Mutating a nanobody against the bacterial UPF0102 protein JGI23_01712

The starting design is a 124-residue nanobody that sits across a helix, a loop and a strand of its target, the UPF0102 protein JGI23_01712. All structures and binding outcomes here come from prediction, not measurement.

Target sequence: MKDKGKIGEEIAVKFLSEKGYKILRRNYRFGHGEIDIIAMDGDILVFVEVKTRFSDKFGLPEDSVTIKKRKQLKKIAGAFLQFNDVKFSECRFDVVSIILQGRNVQINHIENAFQ

Starting nanobody: QVQLVESGGGLVQAGGSLRLSCAASGRTSSIRAMGWFRQAPGKEREFVAAILRSLGITYYADSVKGRFTISRDNAKNTVYLQMNSLKPEDTAVYYCAARVGPLRLKSAEYVDYWGQGTQVTVSS

Residues are numbered sequentially along each chain, not by an antibody scheme. In the binder's CDR2, Leu52 rests on target Phe88, Ser54 hydrogen-bonds to target Glu90, and Leu55 lies against target Cys91, Arg92 and Phe93. Binder Ile57 and Tyr59 meet the target helix at Ala77 and Leu81, while framework residues hydrogen-bond to its Gln82. CDR3 follows the target loop from Asp85 to Phe88.

Each candidate carries mutations in the binder and is compared with the reference, the best design so far, which is initially the starting design.

1. Does Leu52 to Arg weaken predicted binding? Yes, greatly. Leucine lies against target Phe88, whereas the arginine candidate has no reliable pose. A long, charged side chain probably suits this aromatic neighbour poorly.

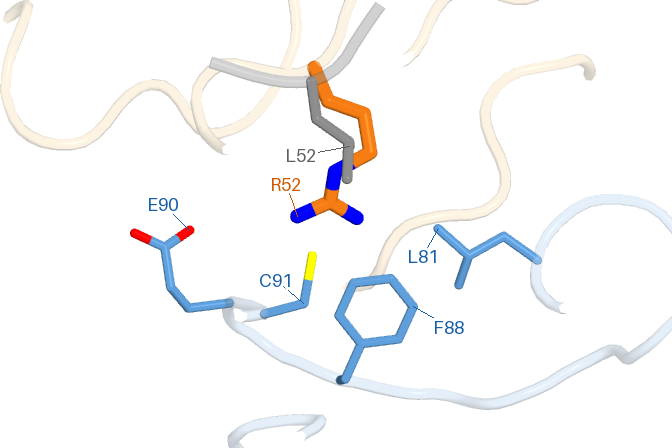
Leu52 to Arg near target Leu81, Phe88, Glu90 and Cys91, with the old side chain gray, the new one orange and target residues blue. Throughout, dashed lines are the polar contacts of just the one model drawn; the text follows the consensus of the predictions, so the two can differ.

2. Are Arg104 to Tyr and Lys106 to Leu likely to make the binder stickier? No, likely far less sticky. In the reference, Arg104 forms a salt bridge with target Asp85, and Lys106 hydrogen-bonds to the backbone of target Gln82. The candidate cannot be placed with confidence. Removing both positive charges near an aspartate may be responsible, but the two effects cannot be separated.

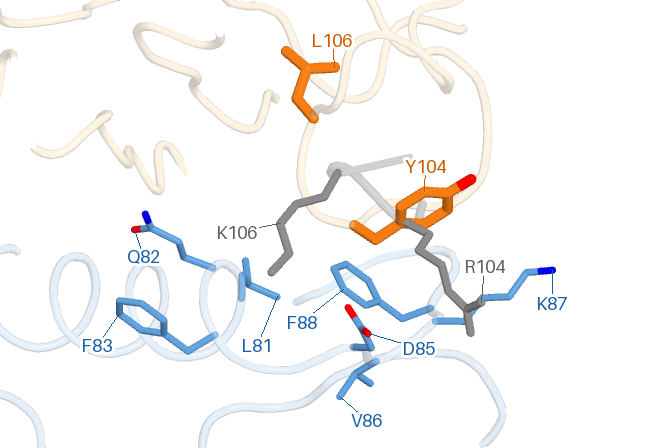
Arg104 to Tyr and Lys106 to Leu near target Gln82, Asp85 and Lys87.

3. Are Leu52 to Tyr and Pro102 to Thr deleterious to predicted binding? Yes, severely. The original residues touch target Phe88 and Lys87 respectively, and the candidate has no dependable pose. Tyrosine may be too bulky, or threonine may alter the CDR3 loop.

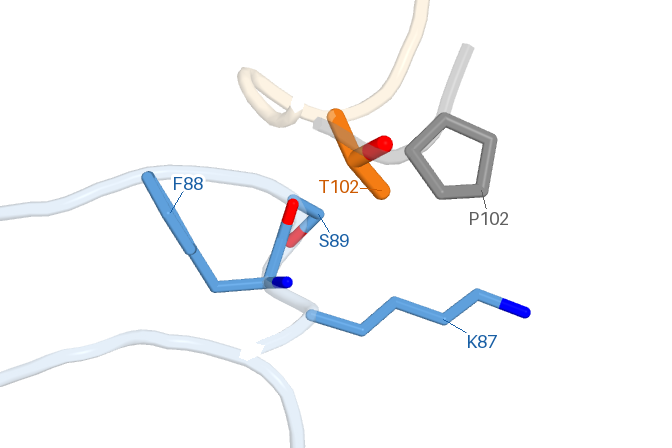
Pro102 to Thr near target Lys87, Phe88 and Ser89, overlaid on the earlier design's pose.

4. Do Leu55 to Phe and Leu103 to Arg hurt modelled binding? Yes, badly. Leu55 fits against the target strand at Cys91 to Phe93, and Leu103 meets target Phe88 through both backbone and side chain. With larger residues at both sites, no convincing complex emerges, which could reflect crowding at either.

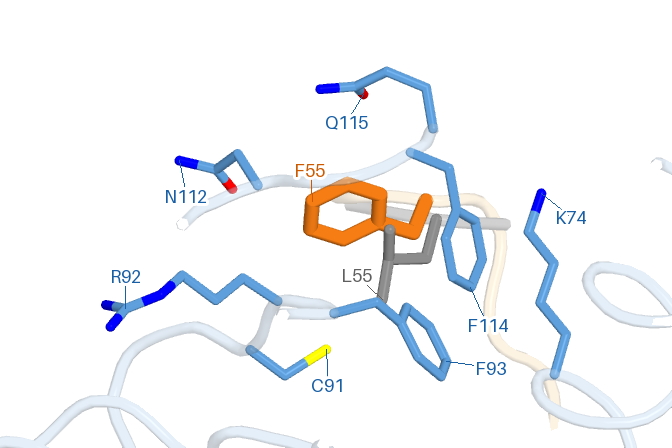
Leu55 to Phe near target Lys74, Cys91, Arg92, Phe93 and Gln115.

5. Does Leu52 to Ile make the predicted association less stable? No, stability is about the same. Isoleucine keeps the contact with target Phe88 and adds one with Cys91. Beside the arginine result, this suggests that a medium-sized hydrophobic residue suits the site. With no clear gain, the reference keeps leucine.

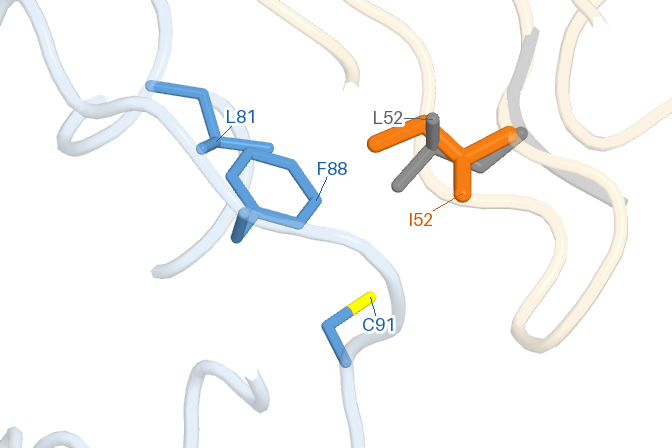
Leu52 to Ile near target Leu81, Phe88 and Cys91.

6. Would Ser54 to His, Leu55 to Asp and Arg104 to Asp give me a better predicted binder? No, a far worse one. Its pose is uncertain. Histidine replaces a small hydrogen-bond partner of target Glu90, Asp55 brings charge to a largely hydrophobic contact, and Asp104 could repel its position's former partner, target Asp85. Any of these might account for the loss.

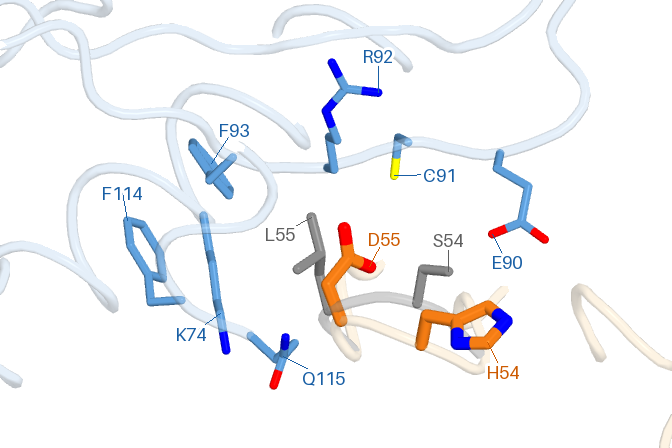
Leu55 to Asp and Ser54 to His near target Glu90, Cys91 and Phe93, overlaid on the earlier design's pose.

7. Does Leu103 to Gly make this a weaker binder in the prediction? No, a stronger one. Glycine gives up the side-chain contact with target Phe88 but keeps the backbone-to-backbone hydrogen bond. Binder Leu52 also loses its Phe88 contact, while binder Arg104 gains hydrogen bonds to the backbone of target Leu81 and Asn84. Glycine's small size and flexibility may let CDR3 settle more comfortably. This candidate becomes the reference.

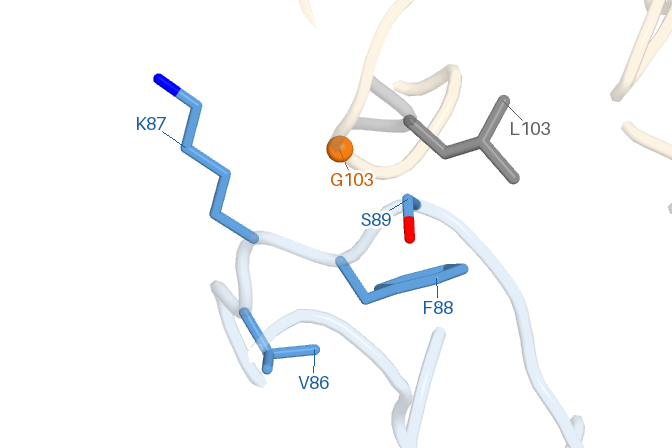
Leu103 to Gly near target Val86, Lys87, Phe88 and Ser89.

8. Are Ser54 to Val, Ile57 to Val and Arg104 to Leu likely to make the binder stickier? No, likely much less sticky. No trustworthy pose results. In the reference, Ser54 only grazes target Glu90, but Ile57 contacts target Lys74, Ala77 and Phe93, and Arg104 makes a salt bridge and hydrogen bonds that leucine cannot. Shorter reach at 57 and lost polar contacts are both plausible causes.

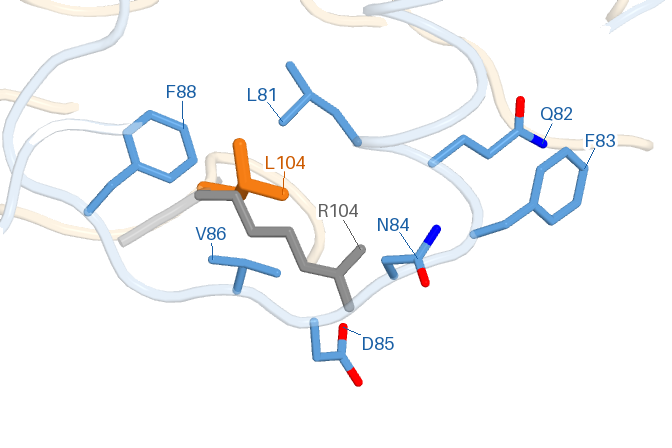
Arg104 to Leu near target Leu81, Asn84, Asp85 and Phe88.

9. Are Ile57 to Leu, Tyr59 to Asp and Pro102 to Ile deleterious to predicted binding? No, together they are highly advantageous. Leu57 keeps target Lys74 and Ala77 and trades Phe93 for Leu81. Asp59 retains only target Gln82, losing Gly78 and Leu81. Where proline merely brushed the target loop, Ile102 rests against its Lys87 and Phe88 and reaches target Asp43.

Elsewhere, binder Leu52 regains target Phe88 and binder Ser54 bonds to the backbone of target Cys91, although some other hydrogen bonds disappear. Better nonpolar packing may explain the gain, but this candidate isolates no single mutation. All three enter the reference.

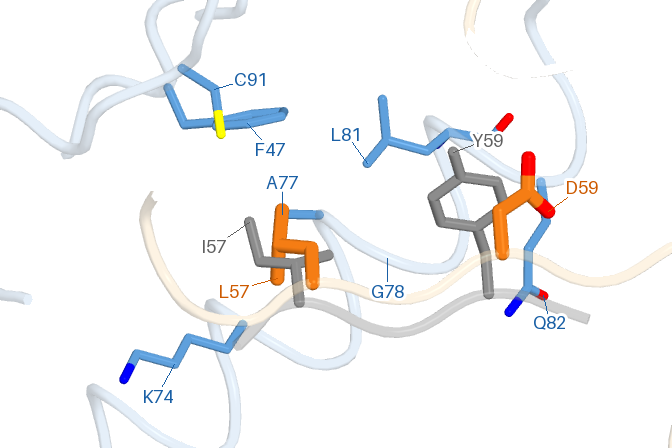
Ile57 to Leu and Tyr59 to Asp near target Lys74, Ala77, Leu81 and Gln82.

10. Do Leu57 to Ile and Arg104 to His hurt computed binding? Yes, by a large margin. Leucine's firm contacts with target Lys74, Ala77 and Leu81 become glancing ones. His104 stays beside target Asp85 and Lys87, adds Val86, and moves its hydrogen bond from the Asp85 backbone to that of Val86. Binder Arg32 loses its packing against target Glu90. The looser fit at 57 is one suspect, though histidine may contribute.

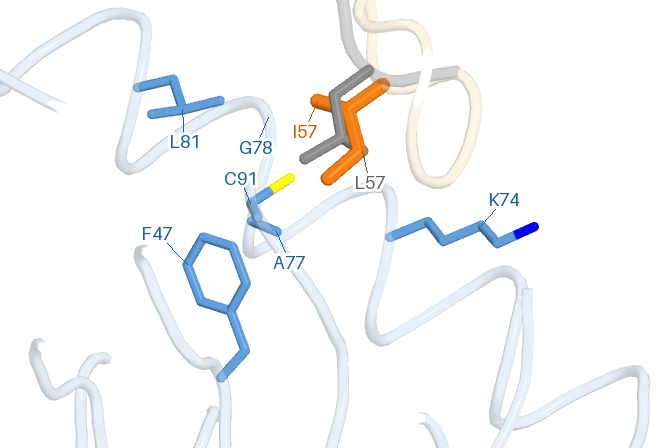
Leu57 to Ile near target Phe47, Lys74, Ala77 and Leu81.

11. Do Ser54 to Val, Ile102 to Tyr and Gly103 to Val make the modelled association less stable? Yes, far less stable. The candidate finds no settled position. Valine lacks the hydroxyl with which Ser54 can bond to target Glu90 and Cys91, and the other two mutations add bulk where CDR3 runs close to target Phe88. Either problem could be enough.

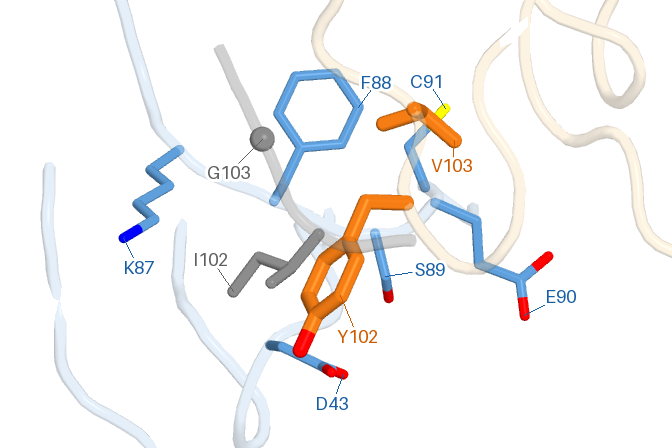
Ile102 to Tyr and Gly103 to Val near target Asp43, Lys87 and Phe88, overlaid on the earlier design's pose.

12. Would Thr58 to His and Gly101 to His give me a better predicted binder? No, a much worse one. Thr58 only skims target Gly78, and Gly101 only skims target Phe88 and Ser89, so these contacts do not explain why the pose becomes unreliable. Perhaps CDR3 needs the flexibility of glycine.

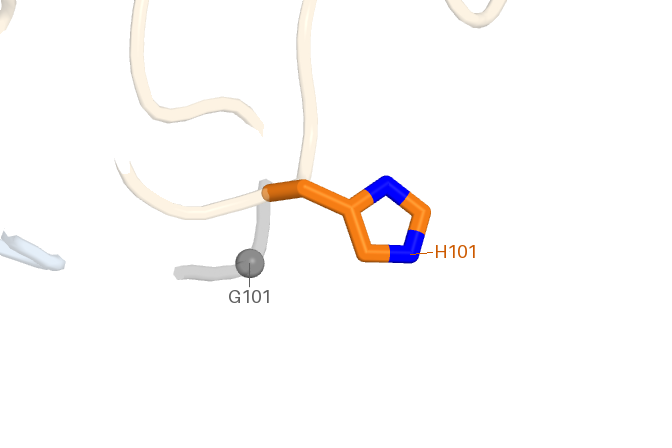
Gly101 to His, with no target residue close enough to be drawn.

13. Do Gly101 to Ser and Gly103 to Gln weaken predicted binding? Yes, greatly. Both glycines lie near target Phe88, with Gly103 bonded to its backbone, and the candidate has no credible pose. Glycine permits backbone angles that other residues disfavor, so one or both may shape this loop.

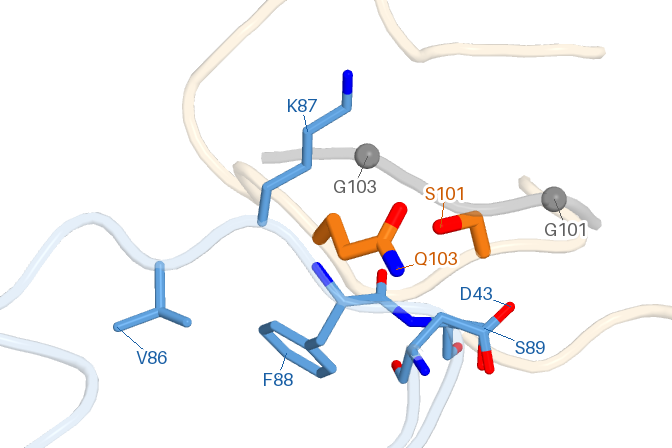
Gly103 to Gln and Gly101 to Ser near target Lys87, Phe88 and Ser89, overlaid on the earlier design's pose.

14. Is Leu57 to Ile, on its own, likely to make the binder stickier? No, likely less sticky. Isoleucine brushes many target residues, including Phe47 and Phe93, but loses leucine's close fit against Lys74, Ala77 and Leu81. Branching nearer the backbone seems to suit this helix face less well. The loss is smaller than for candidate 10, suggesting that His104 added to the cost there.

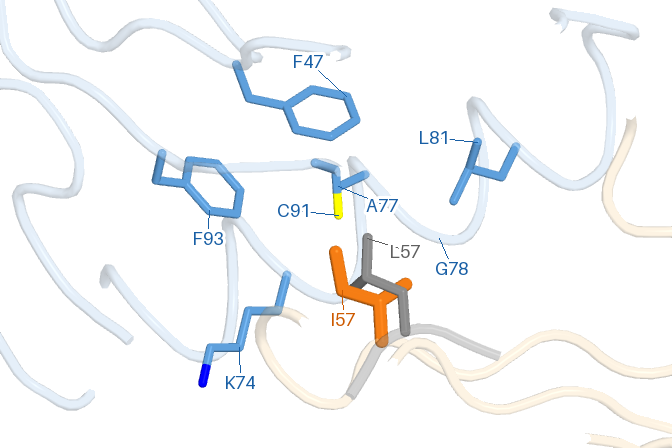
Leu57 to Ile near target Lys74, Ala77, Leu81 and Phe93.

15. Are Arg32 to Lys, Leu52 to Ser and Ser54 to Thr deleterious to predicted binding? Yes, severely. In the reference, Arg32 forms a salt bridge with target Glu90, Ser54 hydrogen-bonds to the same glutamate, and Leu52 covers target Phe88. The candidate cannot be positioned reliably. Serine at 52 removes hydrophobic surface, but the two conservative mutations could also disturb the geometry around Glu90.

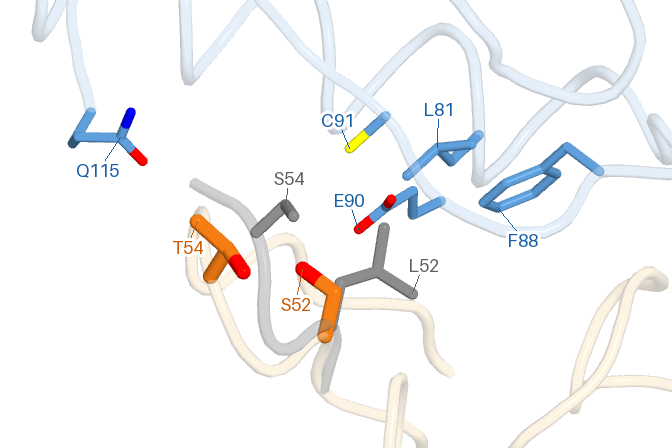
Ser54 to Thr and Leu52 to Ser near target Phe88, Glu90 and Cys91, overlaid on the earlier design's pose.

16. Do Leu57 to Ile, Asp59 to Tyr and Ile102 to Ala hurt modelled binding? Yes, they do. Ile57 trades target Leu81 for Phe93, while Tyr59 recovers target Gly78 and Leu81. Ala102 hardly reaches the target loop that isoleucine lay against, and binder Ser54 loses its hold on target Cys91. Since Ile57 alone is also a loss, the effects of the other two mutations remain unclear.

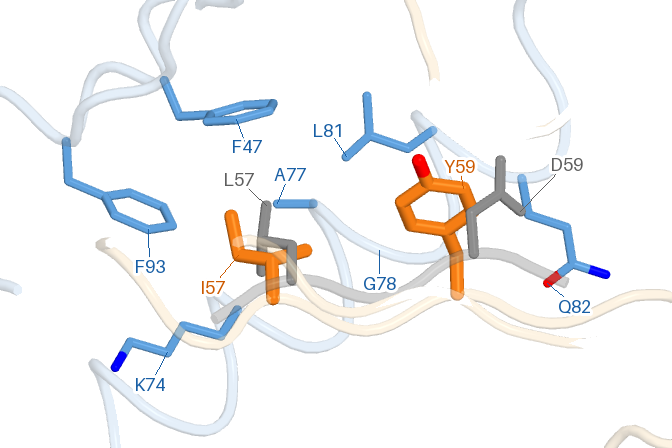
Leu57 to Ile and Asp59 to Tyr near target Ala77, Gly78, Leu81 and Gln82.

17. Do Ile102 to Tyr, Arg104 to Glu and Leu105 to Val make the computed association less stable? Yes, much less stable. No clear pose emerges. Tyrosine may crowd the space isoleucine fills beside target Asp43, Lys87 and Phe88, and glutamate puts a negative charge where arginine met target Asp85. Leu105 has no lasting target contact, so its part is unknown.

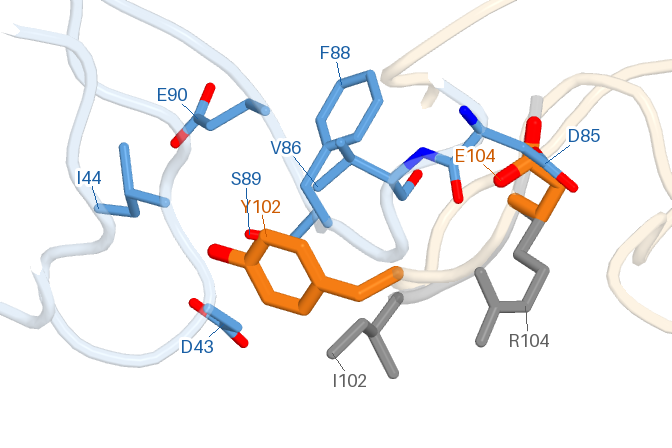
Ile102 to Tyr and Arg104 to Glu near target Asp43, Asp85 and Phe88, overlaid on the earlier design's pose.

18. Would Asp59 to Tyr and Arg104 to His give me a better predicted binder? Yes, a better one. Tyr59 keeps target Gln82 and adds Leu81, a good partner for an aromatic ring. His104 lies against target Asp85 and Val86, without arginine's hydrogen bond or its Lys87 contact. Binder Arg53 gains a salt bridge with target Glu90, and binder Leu55 and Lys106 gain hydrogen bonds to the target helix. Both mutations enter the reference. Given candidate 10, histidine's value may depend on the other residues present, or tyrosine may supply the gain.

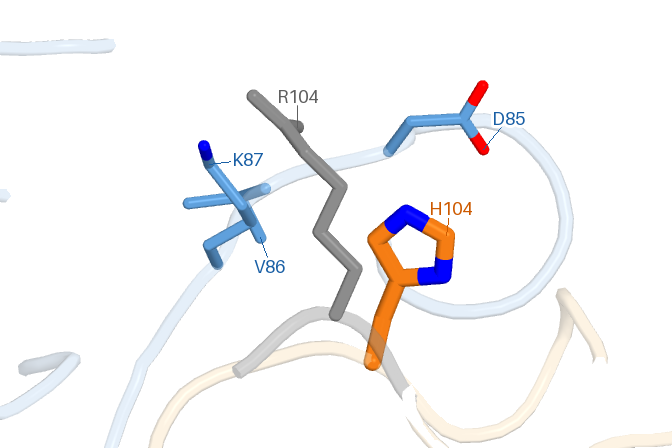
Arg104 to His near target Asp85, Val86 and Lys87.

19. Do Thr58 to His, Tyr59 to Val and His104 to Val weaken predicted binding? No, it is essentially unchanged. His58 makes no lasting contact, Val59 still meets target Leu81 and Gln82, and Val104 keeps target Asp85 while swapping Val86 for Lys87. Hydrogen bonds from binder Leu55, Lys65 and Lys106 to the helix disappear without an evident net cost. The tolerance of His58 here points toward Gly101 to His as the problem in candidate 12. The reference stays.

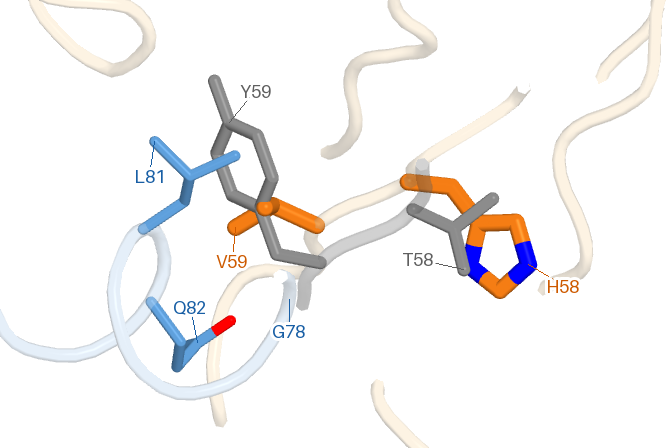
Tyr59 to Val and Thr58 to His near target Gly78, Leu81 and Gln82.

The best design overall is candidate 18, predicted to bind far better than the start and with a confidently modelled interface. It carries Ile57 to Leu, Pro102 to Ile, Leu103 to Gly and Arg104 to His, with position 59 back at its original tyrosine.

Final nanobody: QVQLVESGGGLVQAGGSLRLSCAASGRTSSIRAMGWFRQAPGKEREFVAAILRSLGLTYYADSVKGRFTISRDNAKNTVYLQMNSLKPEDTAVYYCAARVGIGHLKSAEYVDYWGQGTQVTVSS

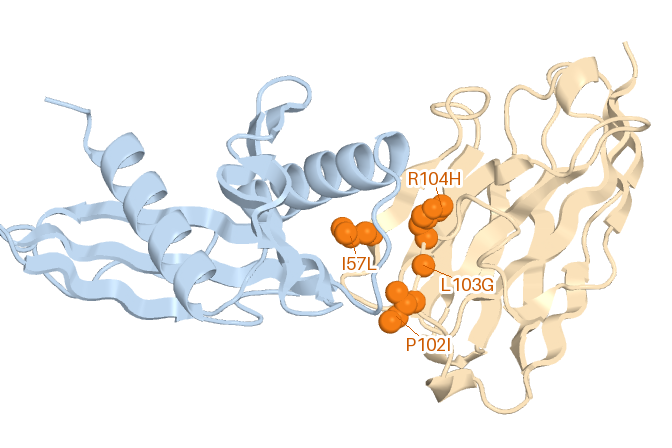
The final complex, with the target pale blue, the binder pale orange and side chains that differ from the start as orange spheres.

Against this target, the predictions favor medium-sized hydrophobic side chains at the main packing sites. These are leucine or isoleucine at binder position 52 for target Phe88, leucine at 55 for the strand around Phe93, and leucine rather than isoleucine at 57 for the helix. At 59, tyrosine or valine can cover target Leu81.

Along the target loop, they favor isoleucine at binder position 102, glycine at 103 for the backbone bond to Phe88, and probably glycine at 101. Position 104 accepts arginine, histidine or valine, depending on context. The favored polar contacts pair binder Arg32, Arg53 and Ser54 with target Glu90, binder Lys106 with target Asp85, and the framework with target Gln82.

The clearest thing to avoid is arginine at binder position 52. The predictions also discourage acidic residues at 55 or 104, aromatic rings at 52, 55 or 102, and replacing Ser54 or either of those glycines, although that evidence comes from combined mutations.